The target was an HD domain-containing protein from Chloroflexota, with the sequence: MSARYRLQQGLRALGAWLRPVEDAEAAQYLTPDLFALYCQMRRSERQHSLRVLRGVLQAGYTHPDVLVAALLHDVGKIRTRFWLWEKVLVVLVKAFFPALYWRWGSGLAQSWRRPFAVSVQHPAWGAEMVAAAGGPPLAVELIRRHQEALIAPPQTETDRLLCALQIVDNQN

The starting design was a 66-residue minibinder: SAKEELLARVDQALHDFFKKSDLQDFLDLLKNPDLASPEERRIFFKGQVSFFLFISSNYQKAQKLD

In silico complex, binder last:
Amino acid sequence: MSARYRLQQGLRALGAWLRPVEDAEAAQYLTPDLFALYCQMRRSERQHSLRVLRGVLQAGYTHPDVLVAALLHDVGKIRTRFWLWEKVLVVLVKAFFPALYWRWGSGLAQSWRRPFAVSVQHPAWGAEMVAAAGGPPLAVELIRRHQEALIAPPQTETDRLLCALQIVDNQN
Amino acid sequence: SAKEELLARVDQALHDFFKKSDLQDFLDLLKNPDLASPEERRIFFKGQVSFFLFISSNYQKAQKLD
Repeated sequence: MSARYRLQQGLRALGAWLRPVEDAEAAQYLTPDLFALYCQMRRSERQHSLRVLRGVLQAGYTHPDVLVAALLHDVGKIRTRFWLWEKVLVVLVKAFFPALYWRWGSGLAQSWRRPFAVSVQHPAWGAEMVAAAGGPPLAVELIRRHQEALIAPPQTETDRLLCALQIVDNQN
Repeated sequence: SAKEELLARVDQALHDFFKKSDLQDFLDLLKNPDLASPEERRIFFKGQVSFFLFISSNYQKAQKLD
């Protein structure tokens, strides 16, 4: 991937940052309890979720449970704070020492391990939160699995939907 | 090859570092610096410098694996 692509990513993020968050768009697809969860996410996370929602719709996926998953896949991150300086450590360890990344991320979200635990475990945390708020089982499953390694070719309808969600998520 | 693997790790780190939502959080901090303490801000900026020095070092190392 080129430096030009990275620059374009930065410019798109700046443009999106300047626009207001259209949270009413998310409310169309969420029950009040699920929308309350959506509103607890950071501004940047809400904007990201709306981009993923729009991308899934543009790709032709209209299943209500897929749209719930698109909006709430990162909701597990509200469980504990993720500081920007901690991102540097997570990014480097994941890229250069993946065995340590998975080991450190699989433990309790405490102390220096917290940012790794957030990175590894937020899909499971988000799935639990959405299930507790009455979210549909398909949405819960998609959220739980949204960072699993891509399966090619997909074996089930759920795997096809997961693959589609992952593709849109990685683009936004 | 060892060179290709190291370059792939460098590319993955850059991809994850420039993720759109995290860049937007960075812009929020710049606009409203009171979101973080002075110590947290210092650590954040030192971290950015350290990231690019580490990436540059590994890119140069990959070139020597020719």

The site was mostly helical. Binder helix 3 and part of helix 1 covered a hydrophobic stretch of the target comprising Leu84, Trp85, Val88, Val91, Leu92, Ala95 and Phe96. Binder helix 2 lay against target Ala13, Leu14 and Trp17 and reached the polar residues Arg42, Ser44 and Lys87, while helix 1 also met target Arg6. All structures and binding effects described here, however plausible, were predicted rather than measured. Each trial was compared with the baseline, the best design up to that point.

Trial 1 combined H15Y, D16I and D25V, and the variant was predicted to bind far worse. It could not be placed reliably on the target, so its contacts were unknown. Binder Asp25 had formed a salt bridge with target Arg42 and a hydrogen bond to Ser44, neither of which a valine side chain can make, but the other edits may also have contributed.

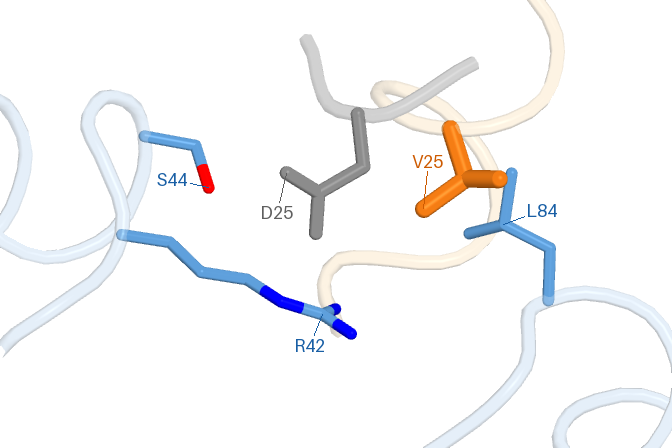
D25V overlaid on the starting pose, with the old side chain in gray, the new one in orange and target Arg42, Ser44 and Leu84 in blue. These views use one predicted model apiece and draw its polar contacts as dashes; the description keeps to bonds found in a majority of the models.

In trial 2, G47A left predicted affinity about the same. The added methyl group on helix 3 rested against target Trp85 and Val88, where glycine had only grazed Val88. There appeared to be room for it but no net benefit, and the starting design remained the baseline.

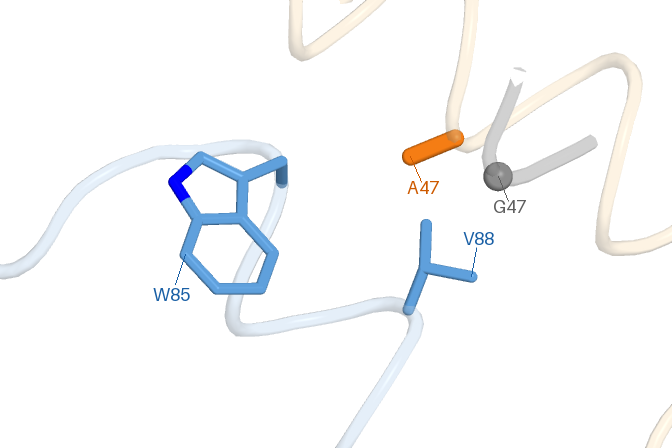
G47A beside target Trp85 and Val88.

Trial 3 introduced K20E, S21G and S50F, which together were expected to enhance affinity greatly. Binder Lys20 had sat near the like charges of target Arg12 and Arg51, whereas Glu20 formed a salt bridge with target Lys77 and a backbone hydrogen bond to Lys87. Gly21, in the binder's adjoining loop, retained little contact with target Ser44, and Phe50 reached target Leu92 from a previously unengaged position. Better charge matching and added hydrophobic burial were both plausible causes, though they were not separated. This variant became the baseline.

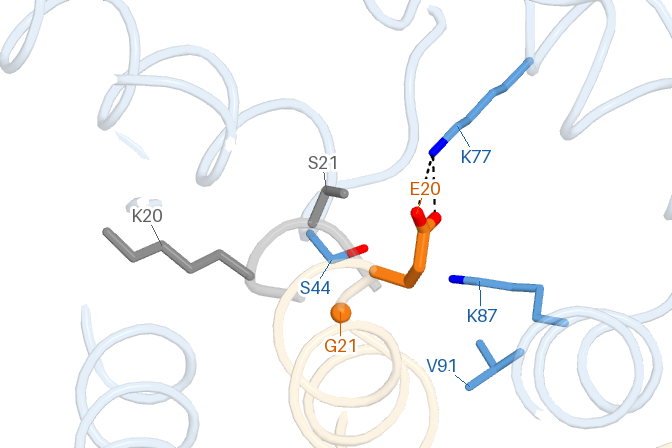
K20E and S21G, with the old binder overlaid on the new pose, near target Ser44, Lys77, Lys87 and Val91.

Q24F and D28E, in trial 4, weakened predicted binding. On helix 2, Phe24 lay against target Trp17, Ser44 and Gln47 but gave up the glutamine's contact with Ala13. Binder Glu28 preserved the salt bridge to target Arg43 without the aspartate's hydrogen bond to Trp17, suggesting that the longer acid fitted less well. Neither edit was kept.

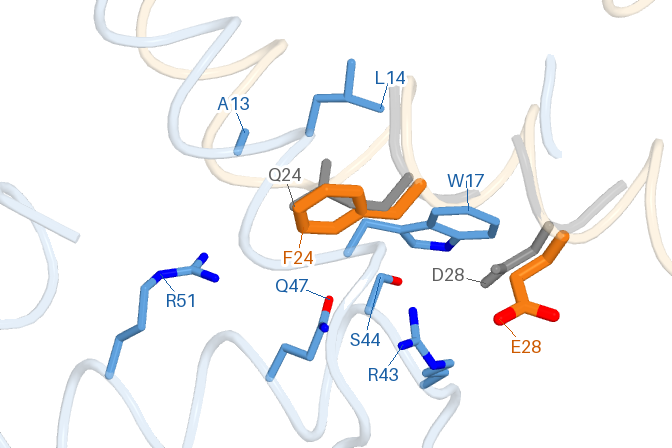
Q24F and D28E among target Ala13, Trp17, Arg43, Ser44 and Gln47.

Trial 5 tested D22I alone, and it scored above the baseline. Binder Asp22, at the start of helix 2, had formed a salt bridge with target Lys87. Isoleucine stayed against that lysine and added contact with target Val88, so nonpolar packing at the edge of the hydrophobic stretch apparently outweighed the charge pair. The edit was carried forward.

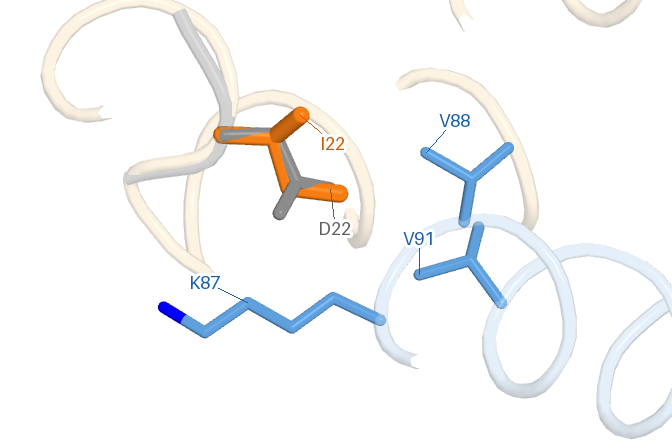
D22I with target Lys87, Val88 and Val91.

With R9A and E39M, trial 6 scored level with the baseline and was not adopted. Binder Ala9 still touched target Phe96 but lost the arginine's packing and hydrogen bond at Ala95, which therefore seemed dispensable. Binder position 39 only brushed target Trp83 with either side chain.

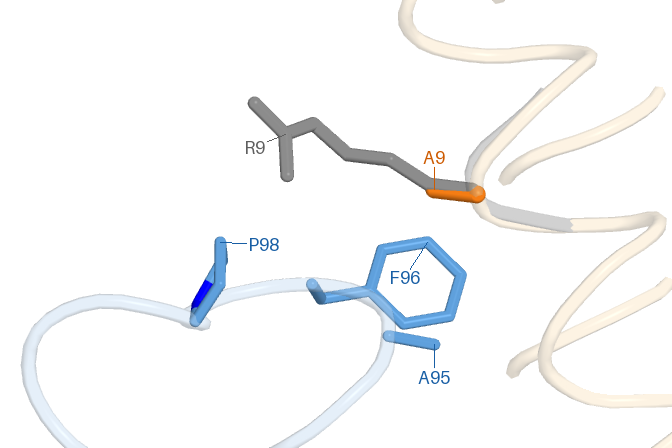
R9A near target Ala95, Phe96 and Pro98.

Trial 7 paired L29M with Q48I and was predicted to bind better. Binder Met29 settled against target Leu84, which leucine had scarcely reached, while Ile48 lost the glutamine's marginal contact with target Val88. A backbone hydrogen bond between binder His15 and target Gln9 also disappeared. The longer, flexible methionine offered the more visible explanation, although an effect of Ile48 within the binder could not be excluded. Both edits entered the baseline.

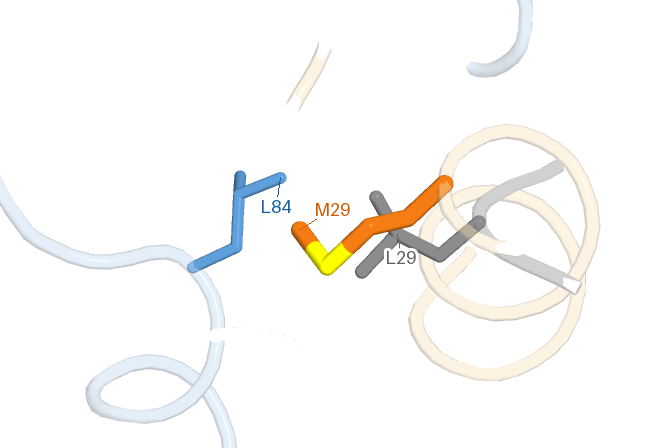
L29M beside target Leu84.

In trial 8, R9G, A13T and F18V were expected to reduce affinity sharply. Binder Gly9 largely withdrew from target Ala95 and Phe96, Thr13 pressed on target Val91, and Val18 kept target Gln9 but lost Gly10. Since alanine had been tolerated at position 9, loss of the arginine alone was an unlikely cause. Glycine and the β-branched threonine and valine are all relatively poor helix formers and may jointly have destabilized helix 1. The edits were discarded.

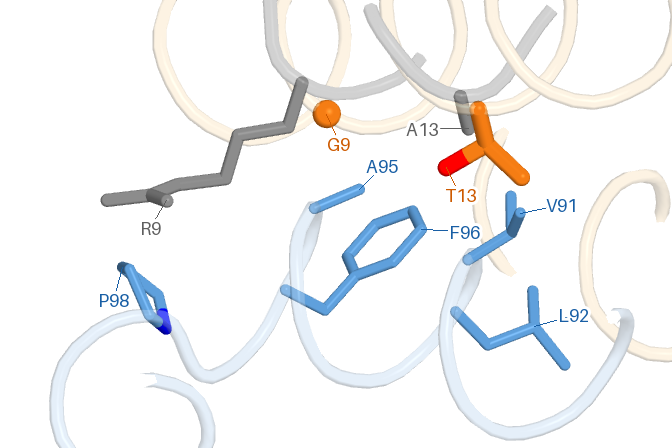
R9G and A13T facing target Val91, Leu92, Ala95 and Phe96.

Trial 9, comprising L14S and F54I, made no clear difference to predicted binding, and the baseline stood. Binder Ser14 kept little of the leucine's contact with target Arg6, and Ile54 held target Leu92 but not Phe96. New contacts elsewhere, including binder Leu23 against target Ala13, may have compensated.

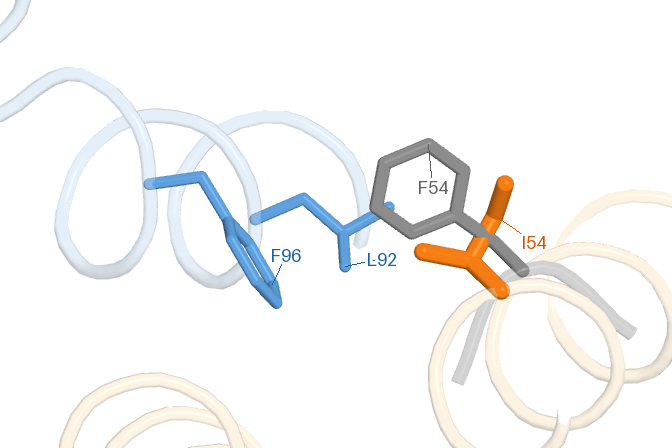
F54I with target Leu92 and Phe96.

Q24M and D28L made the trial 10 variant less likely to bind, by the model, and were dropped. Binder Met24 stayed on target Trp17 and exchanged Ala13 for Ser44. Leu28 still touched target Arg43 but could form neither the salt bridge to it nor the hydrogen bond to Trp17. As in trial 4, both binder positions changed together, so the cost of losing Asp28 remained an inference.

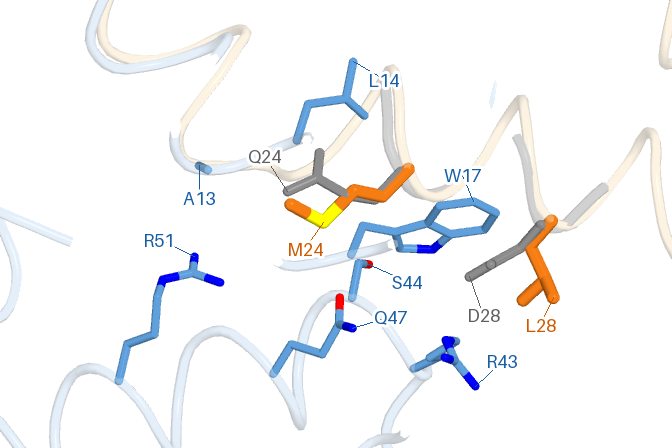
Q24M and D28L among target Ala13, Trp17, Arg43 and Ser44.

In trial 11, E40D scored about the same as the baseline and was not retained. Either acid on helix 3 lay against target Trp83, so this contact seemed insensitive to a small change in side-chain length.

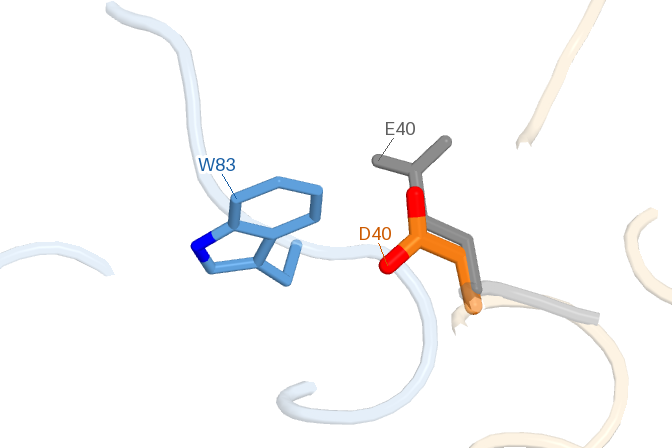
E40D next to target Trp83.

Trial 12 introduced A13M and E40W, and predicted binding was much weaker. Binder Ala13 had only skimmed the hydrophobic stretch, whereas methionine contacted target Val91, Leu92, Ala95 and Phe96. Binder position 40 shifted from target Trp83 to Trp85. Meanwhile, binder Met29, Phe51 and Ile55 lost their respective contacts with target Leu84, Leu92 and Phe96. One or both bulky replacements probably wedged established packing apart, and the baseline was unchanged.

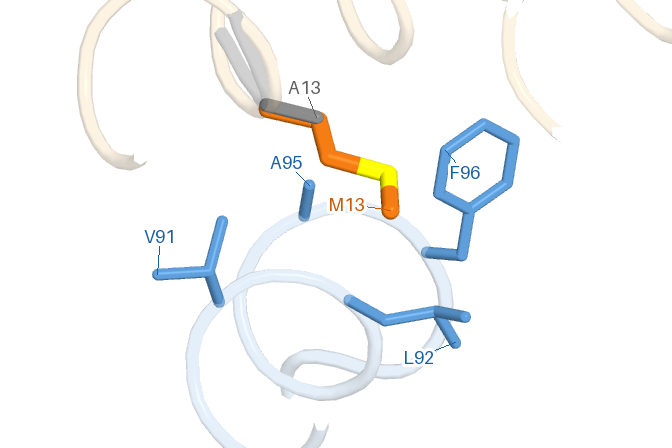
A13M facing target Val91, Leu92, Ala95 and Phe96.

L14M, in trial 13, was expected to leave affinity essentially unchanged. Methionine maintained the leucine's contact with target Arg6 and extended to Met1. That terminal residue may have been too mobile to offer useful packing, and the edit was not kept.

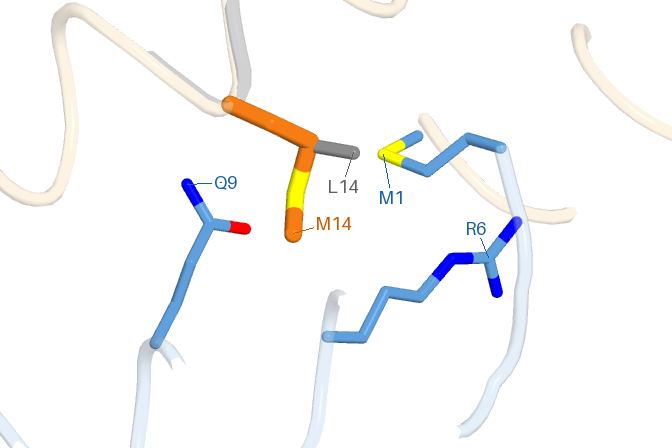
L14M near target Met1, Arg6 and Gln9.

Trial 14 placed L14R at the same position and also scored level with the baseline. The arginine donated a hydrogen bond to the backbone of target Met1 but lay against the positively charged Arg6, and these effects may have offset each other. The hydrogen bond between binder Asp28 and target Trp17 was lost too, suggesting that it was not essential by itself. The binder retained Leu14.

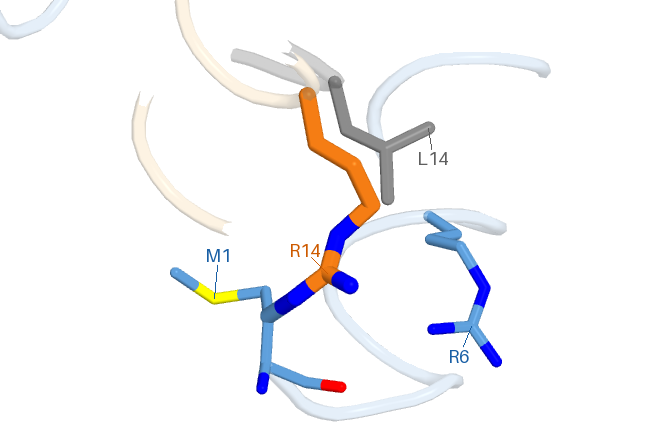
L14R beside target Met1 and Arg6.

In trial 15, F51I and I55F were predicted to make binding far worse. Binder Phe51 had spanned target Val88, Val91 and Leu92, while Ile51 met Trp85, Val88 and Leu89. Binder position 55 moved from target Phe96 to Leu92 and Phe97, and binder Phe50 and Ile43 came away from target Leu92 and Trp85, respectively. The swap preserved composition but apparently unseated helix 3, indicating that shape mattered as well as hydrophobicity. It was rejected.

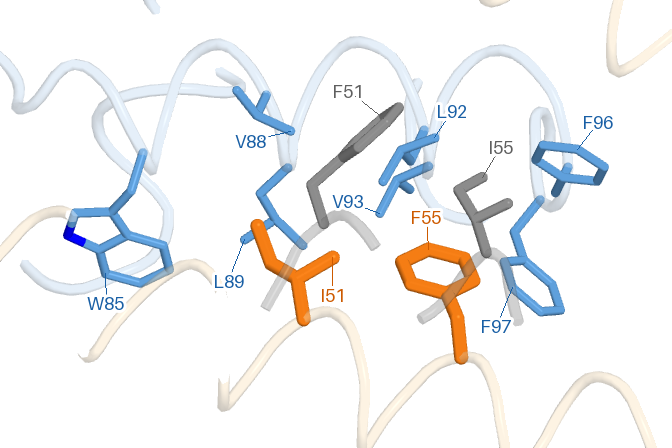
F51I and I55F, with the old binder overlaid on the new pose, along target Trp85, Val88, Leu89, Leu92, Phe96 and Phe97.

Trial 16 combined Q24E, R42L and G47A, with no appreciable change in modelled affinity. Binder Glu24 sat on target Ala13 and Trp17 as the similarly shaped glutamine had, and binder position 42 remained out of steady contact. Ala47 again touched target Val88 without evident benefit. None was carried forward.

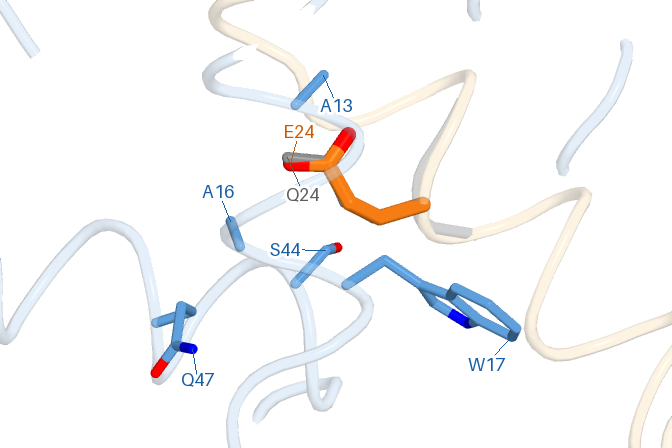
Q24E with target Ala13, Trp17, Ser44 and Gln47.

The F18T variant of trial 17 was about as likely to bind as the baseline, by the model, and did not replace it. Threonine kept contact with target Gln9 and gave up Gly10, as valine had in trial 8. The aromatic ring thus seemed unnecessary, making its removal a weak explanation for that earlier decline.

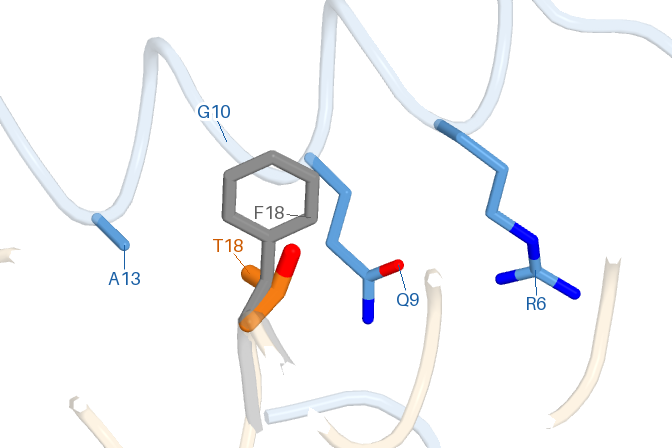
F18T near target Arg6, Gln9, Gly10 and Ala13.

Trial 18 brought together L14G, F44W and I55R and scored below the baseline. Binder Gly14 lost contact with target Arg6, and Trp44 stayed on target Leu84 but traded Trp85 for Trp83. Arg55 gave up the isoleucine's packing against target Phe96 and placed a positive charge near Arg6. Repulsion, altered packing and a more flexible helix 1 could each have contributed, and the edits were set aside.

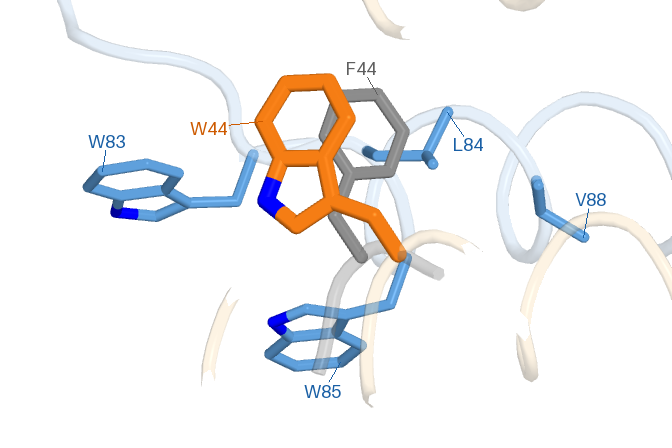
F44W among target Trp83, Leu84, Trp85 and Val88.

The best design was the trial 7 variant, carrying K20E, S21G, D22I, L29M, Q48I and S50F. Its interface was modelled with confidence, and it was predicted to bind far better than the starting design. Its sequence was: SAKEELLARVDQALHDFFKEGILQDFLDMLKNPDLASPEERRIFFKGIVFFFLFISSNYQKAQKLD

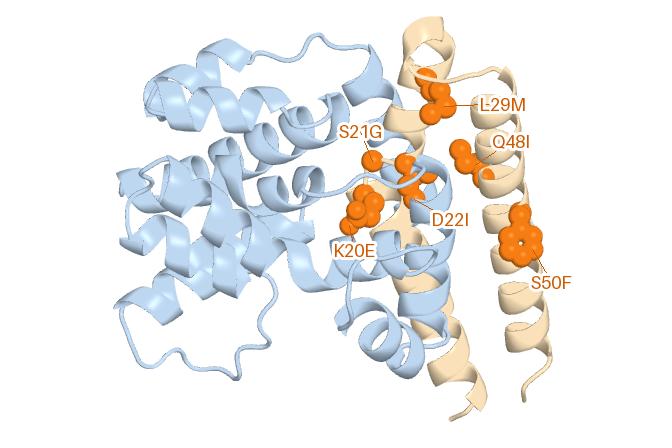
The whole final complex, with the target in pale blue, the binder in pale orange and side chains that differ from the start as orange spheres.

Overall, the predictions favored closely fitted nonpolar side chains over the target stretch from Leu84 to Phe96. Binder Met29 and Phe44 covered target Leu84, Ile22 met Lys87 and Val88, and the binder's Phe50, Phe51, Phe54 and Ile55 spread across Val88 to Phe96. Among the retained edits, only D22I was tested alone. Around this core, the preferred design matched the target's charges, with binder Glu20, Asp25 and Asp28 paired with target Lys77, Lys87 and Arg43, respectively. Glutamine or glutamate suited binder position 24 against target Ala13 and Trp17, while positions 14 and 18 tolerated some variation without gain.

The predictions argued against combinations that removed the aspartate at binder position 25 or 28, added bulk at 13 and 40, loaded helix 1 with poor helix formers, or exchanged the shapes at 51 and 55. They also favored designs without a positive charge at position 20 or 55, near the target's arginines. Additional contacts alone were not enough, particularly when they displaced existing packing along the hydrophobic stretch.